Biochemist: The target is a galectin from the deer family: MDSLPIPYHQSVSLTVGYMVKLKANVQCPCGNNPEFVVDFCTGIGEGNSIAFHFRVYTNSAVVMNSFQEGEWQEEKRVFSDLFTPGQPFELRFLVLENGYQVFVNNKSTYLFAHRLPLQSVKMLEVRGDIVLTSVDTL

The starting design is a 68-residue minibinder: MDKEKALRIFKEYKEGKLSAEDFIDKTIKFSYHQFGPEPLIAALNGDEESFKEFLKELEKKLEELEKQ

Computed backbone of the complex, before any changes:
């Protein structure tokens, strides 16, 4: 079994041009629609902010937001059918001057503008119904 | 910018140790600095012509730097 532990945590230090590449598939069990989350945050746990929250509801939507001072901010919700349970996928998050550019399977799909300084991000977290096979910080 | 890192990765690529995709992925920061975001995004966006053109320009730039 070549999977990483979930929840997955990794220290990061973002600069413009920083790339995170995930190889994974959506865990394919069970009656409910799977969902997973990738968070770029100031740290793990209470008292920390989430600069970029990327949540996938499989065969439904991608939800993007930030969490600041204990509150979720303006939600961006977009229909998505790009994450088929059981099929491998790649996610790339490229840090631009103006935001995070997201690629799903080599297709640029979403741009999330910076709401917190990119330098405040210290941790990457991946959690939920996901089988994570690799994380590369490039 | 890690020019030295990019040159090391280029050497591995020329030695056949990396795919073109891995070469581009591992040199992202260098490429962003050299060419800006738009050519890089186009190359990563699955268009074969954009990918091949970007790879050619990246190879050309790194070959120039090897001679300095």
């Amino acid at each position: 079994m070549d999977s990483l532990p979930i929840p997955y945590h990794q220290s990061v230090s973002l600069t413009v041009g920083y790339m995170v590449k995930l190889k994974a598939n959506v865990q394919c069990p069970c009656g409910n629609n799977p969902e997973f989350v990738v968070d770029f945050c100031t740290g793990i746990g209470e008292g920390n902010s989430i600069a970029f929250h990327f949540r996938v509801y499989t065969n439904s939507a991608v939800v993007m937001n930030s969490f600041q001072e204990g509150e979720w901010q303006e939600e961006k919700r977009v229909f998505s059918d790009l994450f088929t349970p059981g099929q491998p996928f790649e996610l790339r998050f490229l840090v631009l001057e103006n935001g995070y550019q997201v690629f799903v399977n080599n297709k640029s799909t979403y741009l999330f503008a910076h709401r917190l300084p990119l330098q405040s991000v210290k941790m990457l977290e991946v959690r939920g119904d996901i089988v994570l096979t690799s994380v590369d910080t490039l | 910018m890690d020019k030295e890192k990019a040159l090391r990765i280029f050497k591995e690529y020329k030695e056949g140790k990396l795919s073109a995709e891995d070469f581009i992925d591992k040199t992202i920061k260098f490429s962003y600095h050299q060419f800006g975001p738009e050519p890089l995004i186009a190359a990563l966006n699955g268009d074969e012509e954009s990918f091949k053109e970007f790879l050619k320009e990246l190879e050309k730039k790194l070959e120039e730097l090897e001679k300095q």

Where do they meet?

Structural biologist: Mostly on the target's strands, where M19, L96 and F103 offer nonpolar surface near charged K21, E90 and R92. The binder uses helices 2 and 3 and the following loop. All structures and binding changes here are computed predictions, with nothing measured at the bench.

Biochemist: Each round is compared with the reference, the best design so far. What about E21K/D25L/K29R?

Structural biologist: Binder E21 pairs with target R92, D25 pairs with K21 and R92 and touches L138, and K29 rests on G17. The set is predicted to be very harmful, with no reliable binding mode. Removing both acids opposite a basic patch is a likely cause.

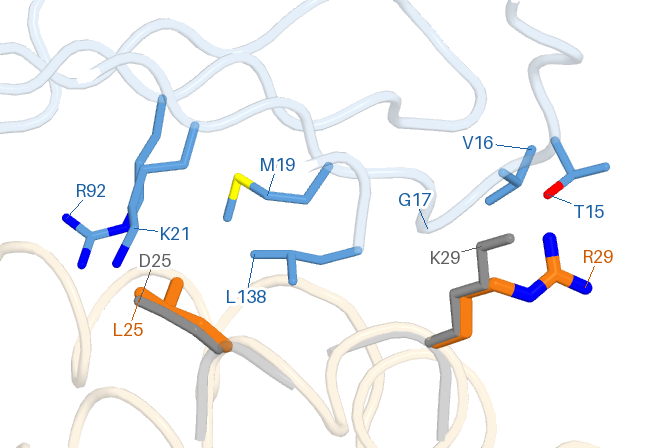
D25L and K29R overlaid on the earlier pose near target G17, K21 and R92, with old side chains gray, new ones orange and target residues blue. Here and below, any dashes link polar atoms that lie close in one sampled model; only those that persist from model to model count as bonds in the text.

Biochemist: And E38P/N45S/F51K?

Structural biologist: Only N45 has steady contacts, touching target K107 and hydrogen-bonding to S108. The prediction is deleterious. Serine merely grazes that strand, and binder I41 loses target L96, but any of the replacements could be responsible.

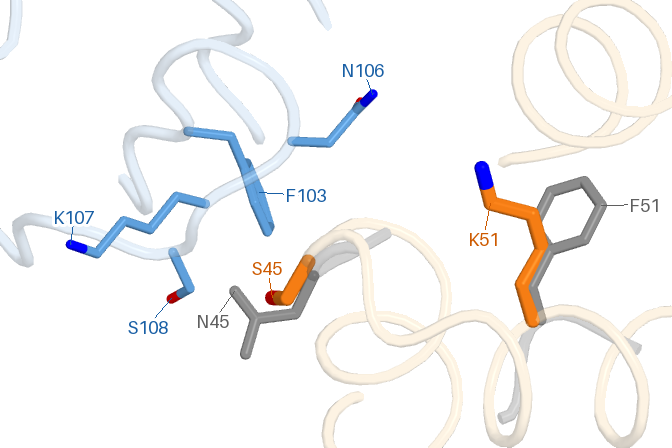
N45S and F51K, with target F103, N106, K107 and S108.

Biochemist: E21K/D25E/L44F alters both acids at target R92, plus L44, which sits on F103.

Structural biologist: That is predicted to be harmful. The new lysine pairs with target E90 but neighbors the like-charged R92. E25 keeps the salt bridges while approaching E90, and F44 extends to M19 and R92. Repulsion may offset the gains.

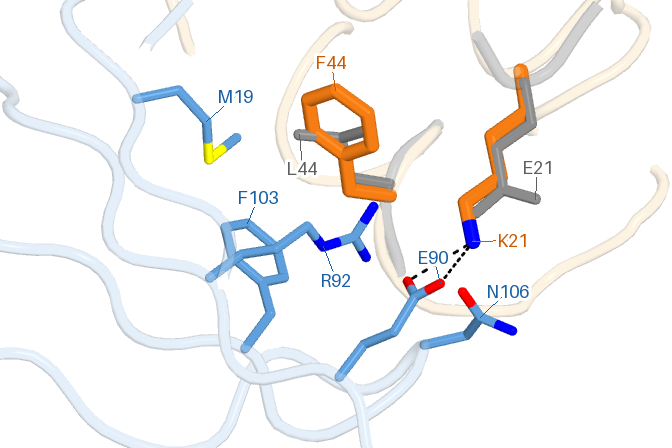
L44F and E21K, with target M19, E90, R92 and F103.

Biochemist: What does K29M/F51K/E53K do?

Structural biologist: K29 touches target G17; the others, in helix 4, have no lasting contact. The result is predicted to be deleterious, although M29 adds target Y18. The contacts don't explain it, but replacing the nonpolar F51 might unsettle the binder's fold.

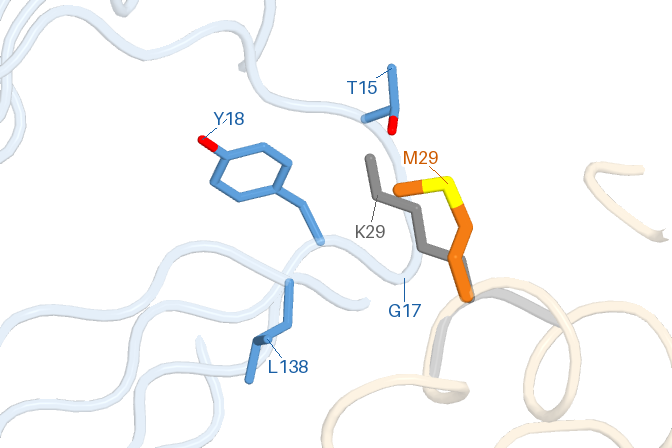
K29M, with target G17, Y18 and L138.

Biochemist: How about D25P/I28M/K29D?

Structural biologist: These helix 2 residues face target K21 and R92, M19, and G17, respectively. The effect is predicted to be severely harmful. The binder docks differently, with D29 taking over the salt bridges and P25 and M28 reaching F103. Proline lacks both the charge and a backbone NH, so it may disturb the helix too.

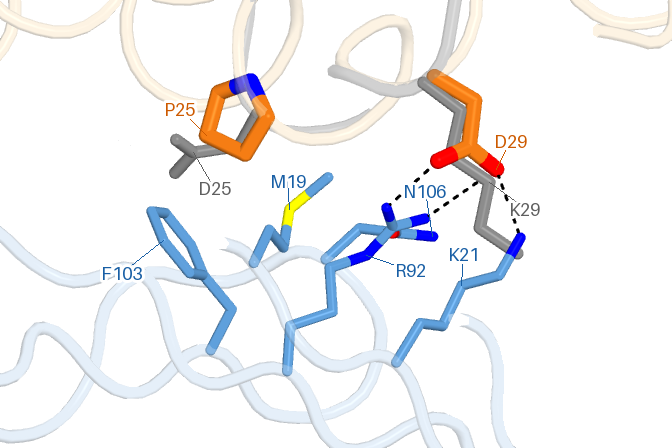
K29D and D25P near target K21, R92 and F103, with the old binder overlaid on the new pose.

Biochemist: In D22Q/I41D/L44T, D22 only brushes target K21, I41 covers L96 and F103, and L44 shares F103.

Structural biologist: The model predicts a strongly deleterious change and cannot place the binder confidently. Polar side chains, especially charged aspartate, probably cover that greasy patch poorly.

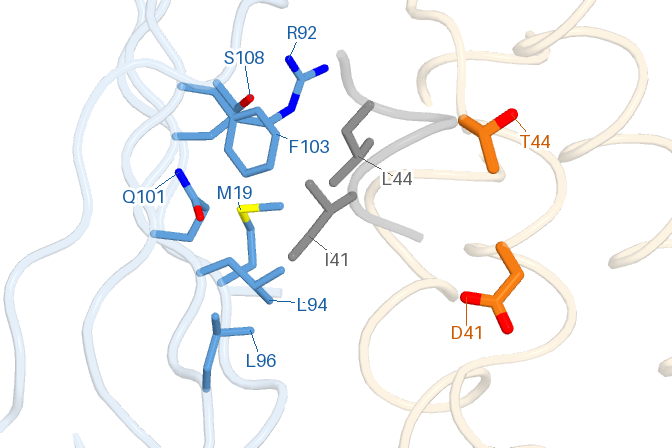
I41D and L44T overlaid on the earlier pose, near target L96 and F103.

Biochemist: And I28M/K29Y/L44F, at the contacts with target M19, G17 and F103?

Structural biologist: It is predicted to be harmful. M28 spreads to R92 and F103, and Y29 hydrogen-bonds to E97, but F44 leaves F103. Binder Y32 and N45 lose hydrogen bonds, and I41 loses L96. Added bulk seems to displace existing contacts.

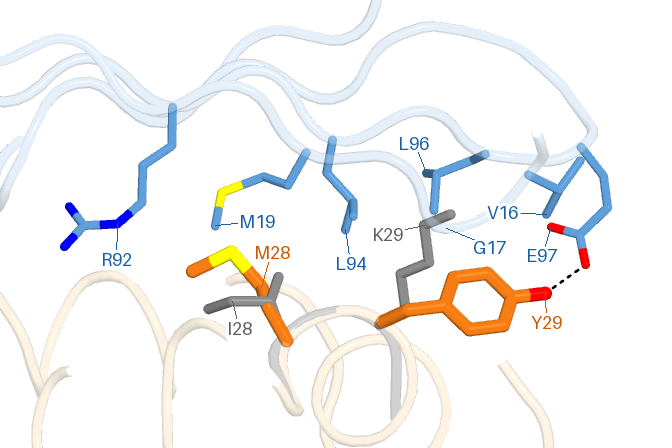
K29Y and I28M near target G17, M19 and E97, with the old binder overlaid on the new pose.

Biochemist: E21Y/I41K replaces a partner of target R92 and a partner of L96 and F103.

Structural biologist: The pair is predicted to be highly deleterious, leaving the pose uncertain. Lysine, like aspartate, would bury a charge on nonpolar surface, though the lost salt bridge may contribute.

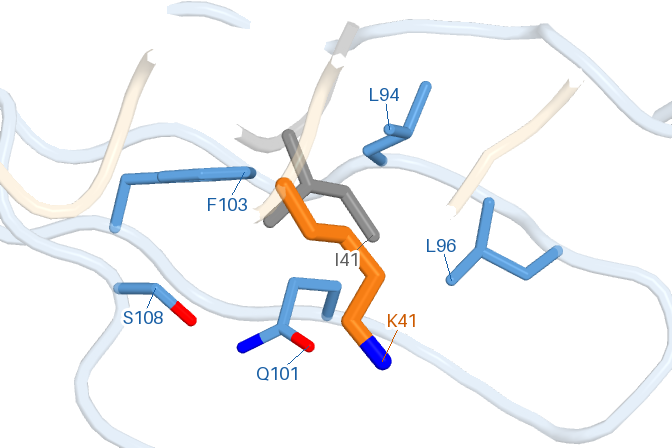
I41K, with target L94, L96 and F103.

Biochemist: What about K29E/Y32E/L44Y?

Structural biologist: K29 and L44 touch target G17 and F103, while Y32 lies across V16, G17 and L96 and hydrogen-bonds to the E97 backbone. A very harmful effect is predicted, with no convincing complex. Glutamate is probably a poor substitute for that ring.

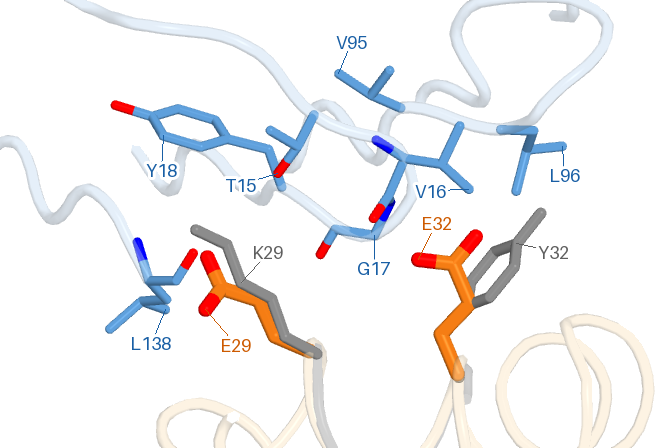
Y32E and K29E overlaid on the earlier pose, near target V16, G17 and L96.

Biochemist: Take K29R/P37N/N45V. K29 meets target G17, P37 skims L96, and N45 touches K107 and bonds to S108.

Structural biologist: This is predicted to be strongly deleterious, and no dependable pose emerges. Valine may fit the loop badly, or helix 3 may need its proline; the effects can't be separated.

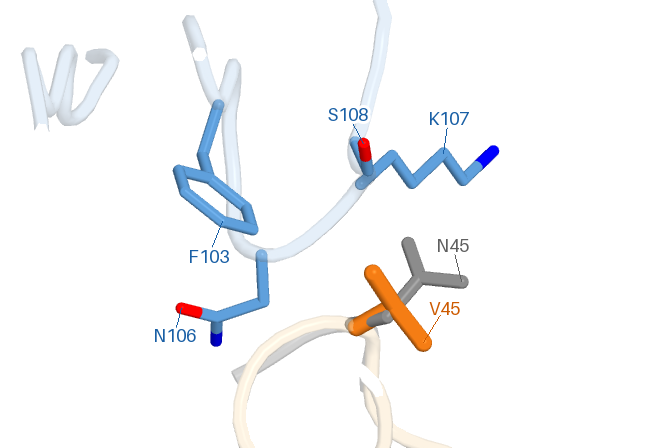
N45V, with target F103, K107 and S108.

Biochemist: And K29M/S50A, changing the G17 contact and a residue away from the target?

Structural biologist: The combination is predicted to be harmful. M29 reaches target Y18 and L138, while binder D25 loses L138. That exchange offers no clear explanation.

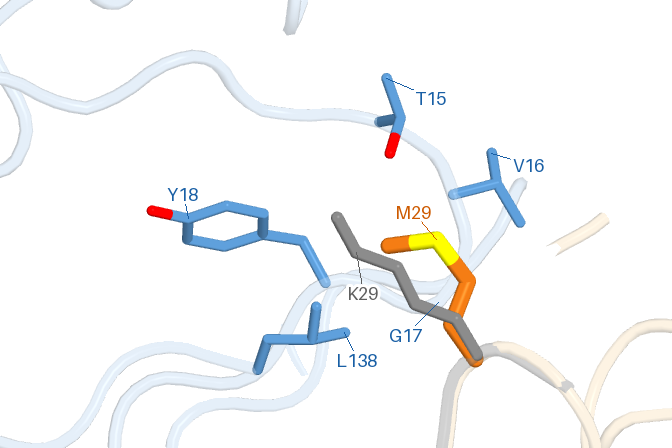
K29M, with target V16, G17, Y18 and L138.

Biochemist: What about I28V/K29M, facing target M19 and G17?

Structural biologist: That is predicted to be beneficial, and it becomes the reference. V28 keeps M19, M29 adds Y18, and D25 trades L138 for M19. Binder H33 now hydrogen-bonds to the V16 backbone, and L40 meets L94. The smaller valine may let the helices settle closer. K29M fares poorly with other partners, but neither replacement is tested alone.

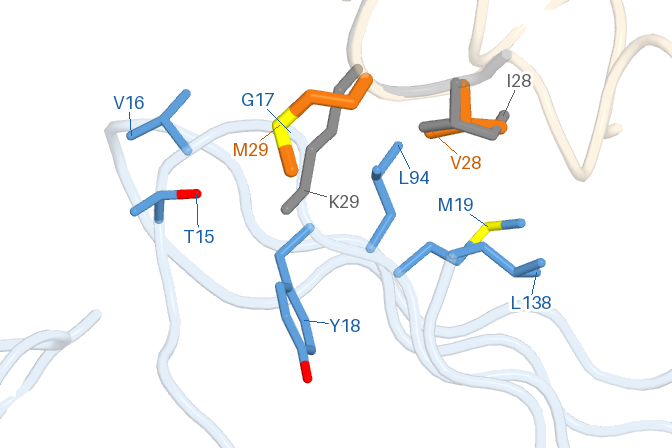
K29M and I28V, with target G17, Y18, M19 and L94.

Biochemist: L44M/G46A changes a residue on target F103 and one bonded, backbone to backbone, to N106.

Structural biologist: The prediction is deleterious. M44 adds M19 and A46 keeps the bond, but binder L40 loses L94 and N45 loses K107. A longer side chain or a stiffer loop may shift the fit.

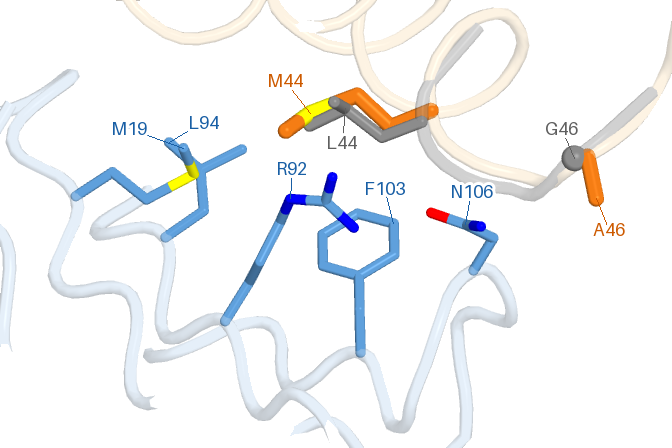
L44M and G46A, with target M19, F103 and N106.

Biochemist: And Y32F/I41M?

Structural biologist: In this reference, Y32 contacts target V16, G17 and L96, and I41 contacts L96, Q101 and F103. Together the replacements are predicted to be very harmful. F32 keeps its contacts, but M41 retains only L96, and L40 loses L94. Isoleucine's branched shape probably matters, though the missing hydroxyl could too.

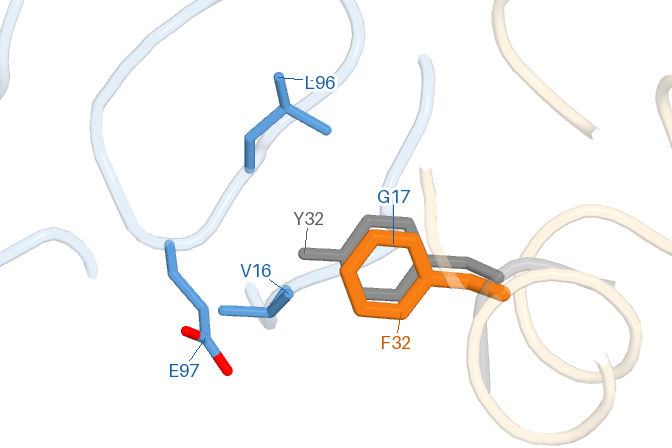
Y32F, with target V16, G17, L96 and E97.

Biochemist: In D2A/K3M/N45S, only N45 engages the target, at K107 and S108.

Structural biologist: The set is predicted to be helpful and is carried forward as the reference. S45 makes only glancing contact, and A2 and M3 in helix 1 have no steady partners, so the contacts don't explain the gain. Since N45S also appears in a harmful set, its effect is unresolved, but asparagine looks dispensable.

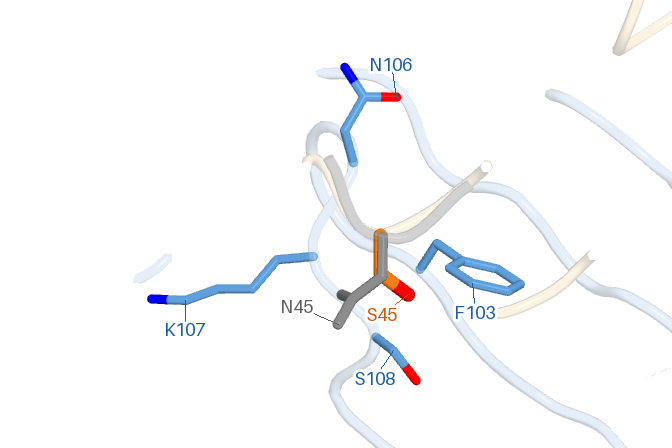
N45S, with target F103, N106, K107 and S108.

Biochemist: How does D47E/E53K/E59I fare? None of those residues holds the target.

Structural biologist: It is predicted to be neutral. The new side chains also stay clear, which probably explains why even a charge reversal is tolerated.

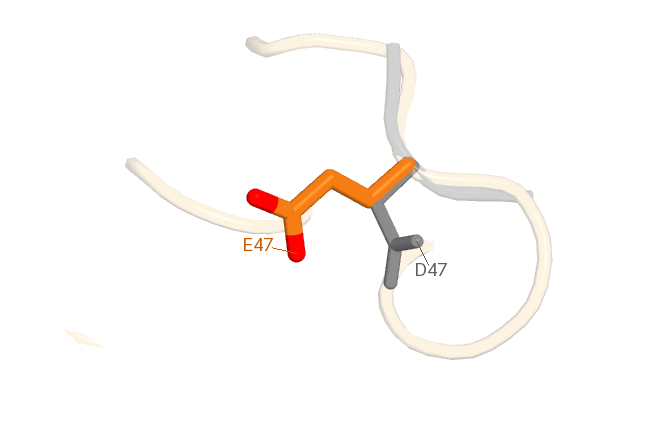
D47E, with no target residue close enough to draw.

Biochemist: And A20D/D47E/E57D, also outside the interface?

Structural biologist: A harmless change is predicted, so the reference stands. Although D20 is in helix 2, it finds no steady partner, and neither do the others.

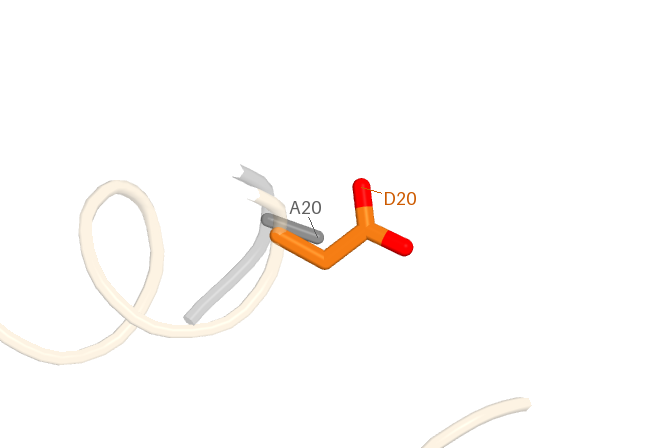
A20D, with no target residue near enough to show.

Biochemist: What about D47E/F54L, in the loop and helix 4, without lasting target contacts?

Structural biologist: The pair is predicted to be neutral and is not kept. No contacts appear at either position, and leucine may preserve enough nonpolar packing within the binder.

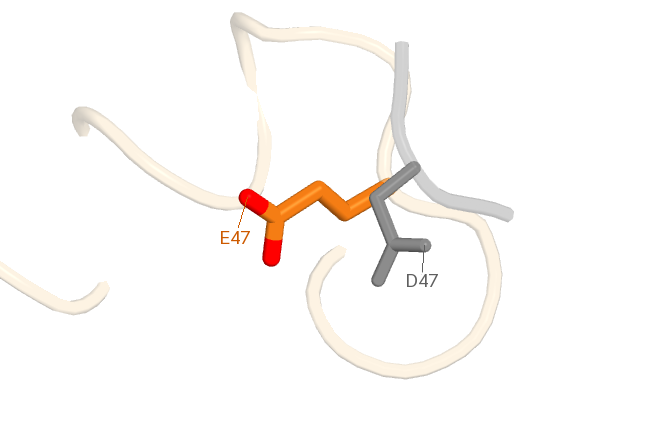
D47E, with no target residue in drawing range.

Biochemist: Which design is best overall?

Structural biologist: The one carrying D2A/K3M/I28V/K29M/N45S. It is predicted to bind far better than the start, with a confidently modelled interface: MAMEKALRIFKEYKEGKLSAEDFIDKTVMFSYHQFGPEPLIAALSGDEESFKEFLKELEKKLEELEKQ

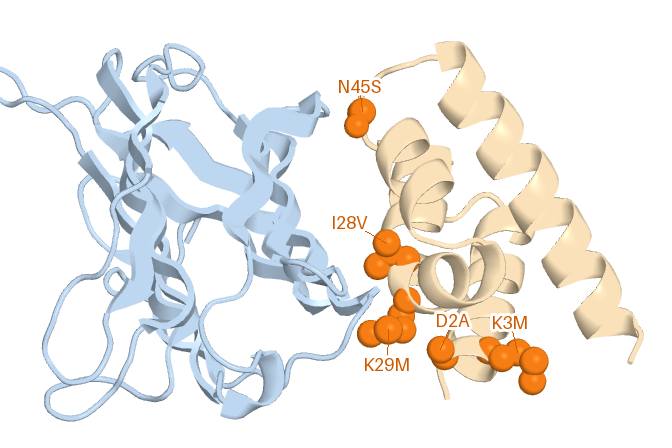
The final complex, with the target pale blue, the binder pale orange and changed side chains as orange spheres.

Biochemist: So what does this target want?

Structural biologist: Replacements come in groups, so individual preferences are inferences. On helix 2, the predictions favor acids at binder positions 21 and 25, both pairing with target R92 and D25 also with K21. They favor compact V28 on M19 and L138, combined with M29 on G17 and Y18. Y32 covers V16, G17 and L96, and H33 bonds to the V16 backbone.

On helix 3, they favor aliphatic L40, I41 and L44 against target L94, L96 and F103, followed by G46 bonding to the N106 backbone. Position 45 can be a serine.

They disfavor removing the acids, putting proline at 25, placing charge at 32 or 41, and enlarging 28 or 44. Even methionine at 41 is suspect, and extra contacts alone don't ensure better predicted binding.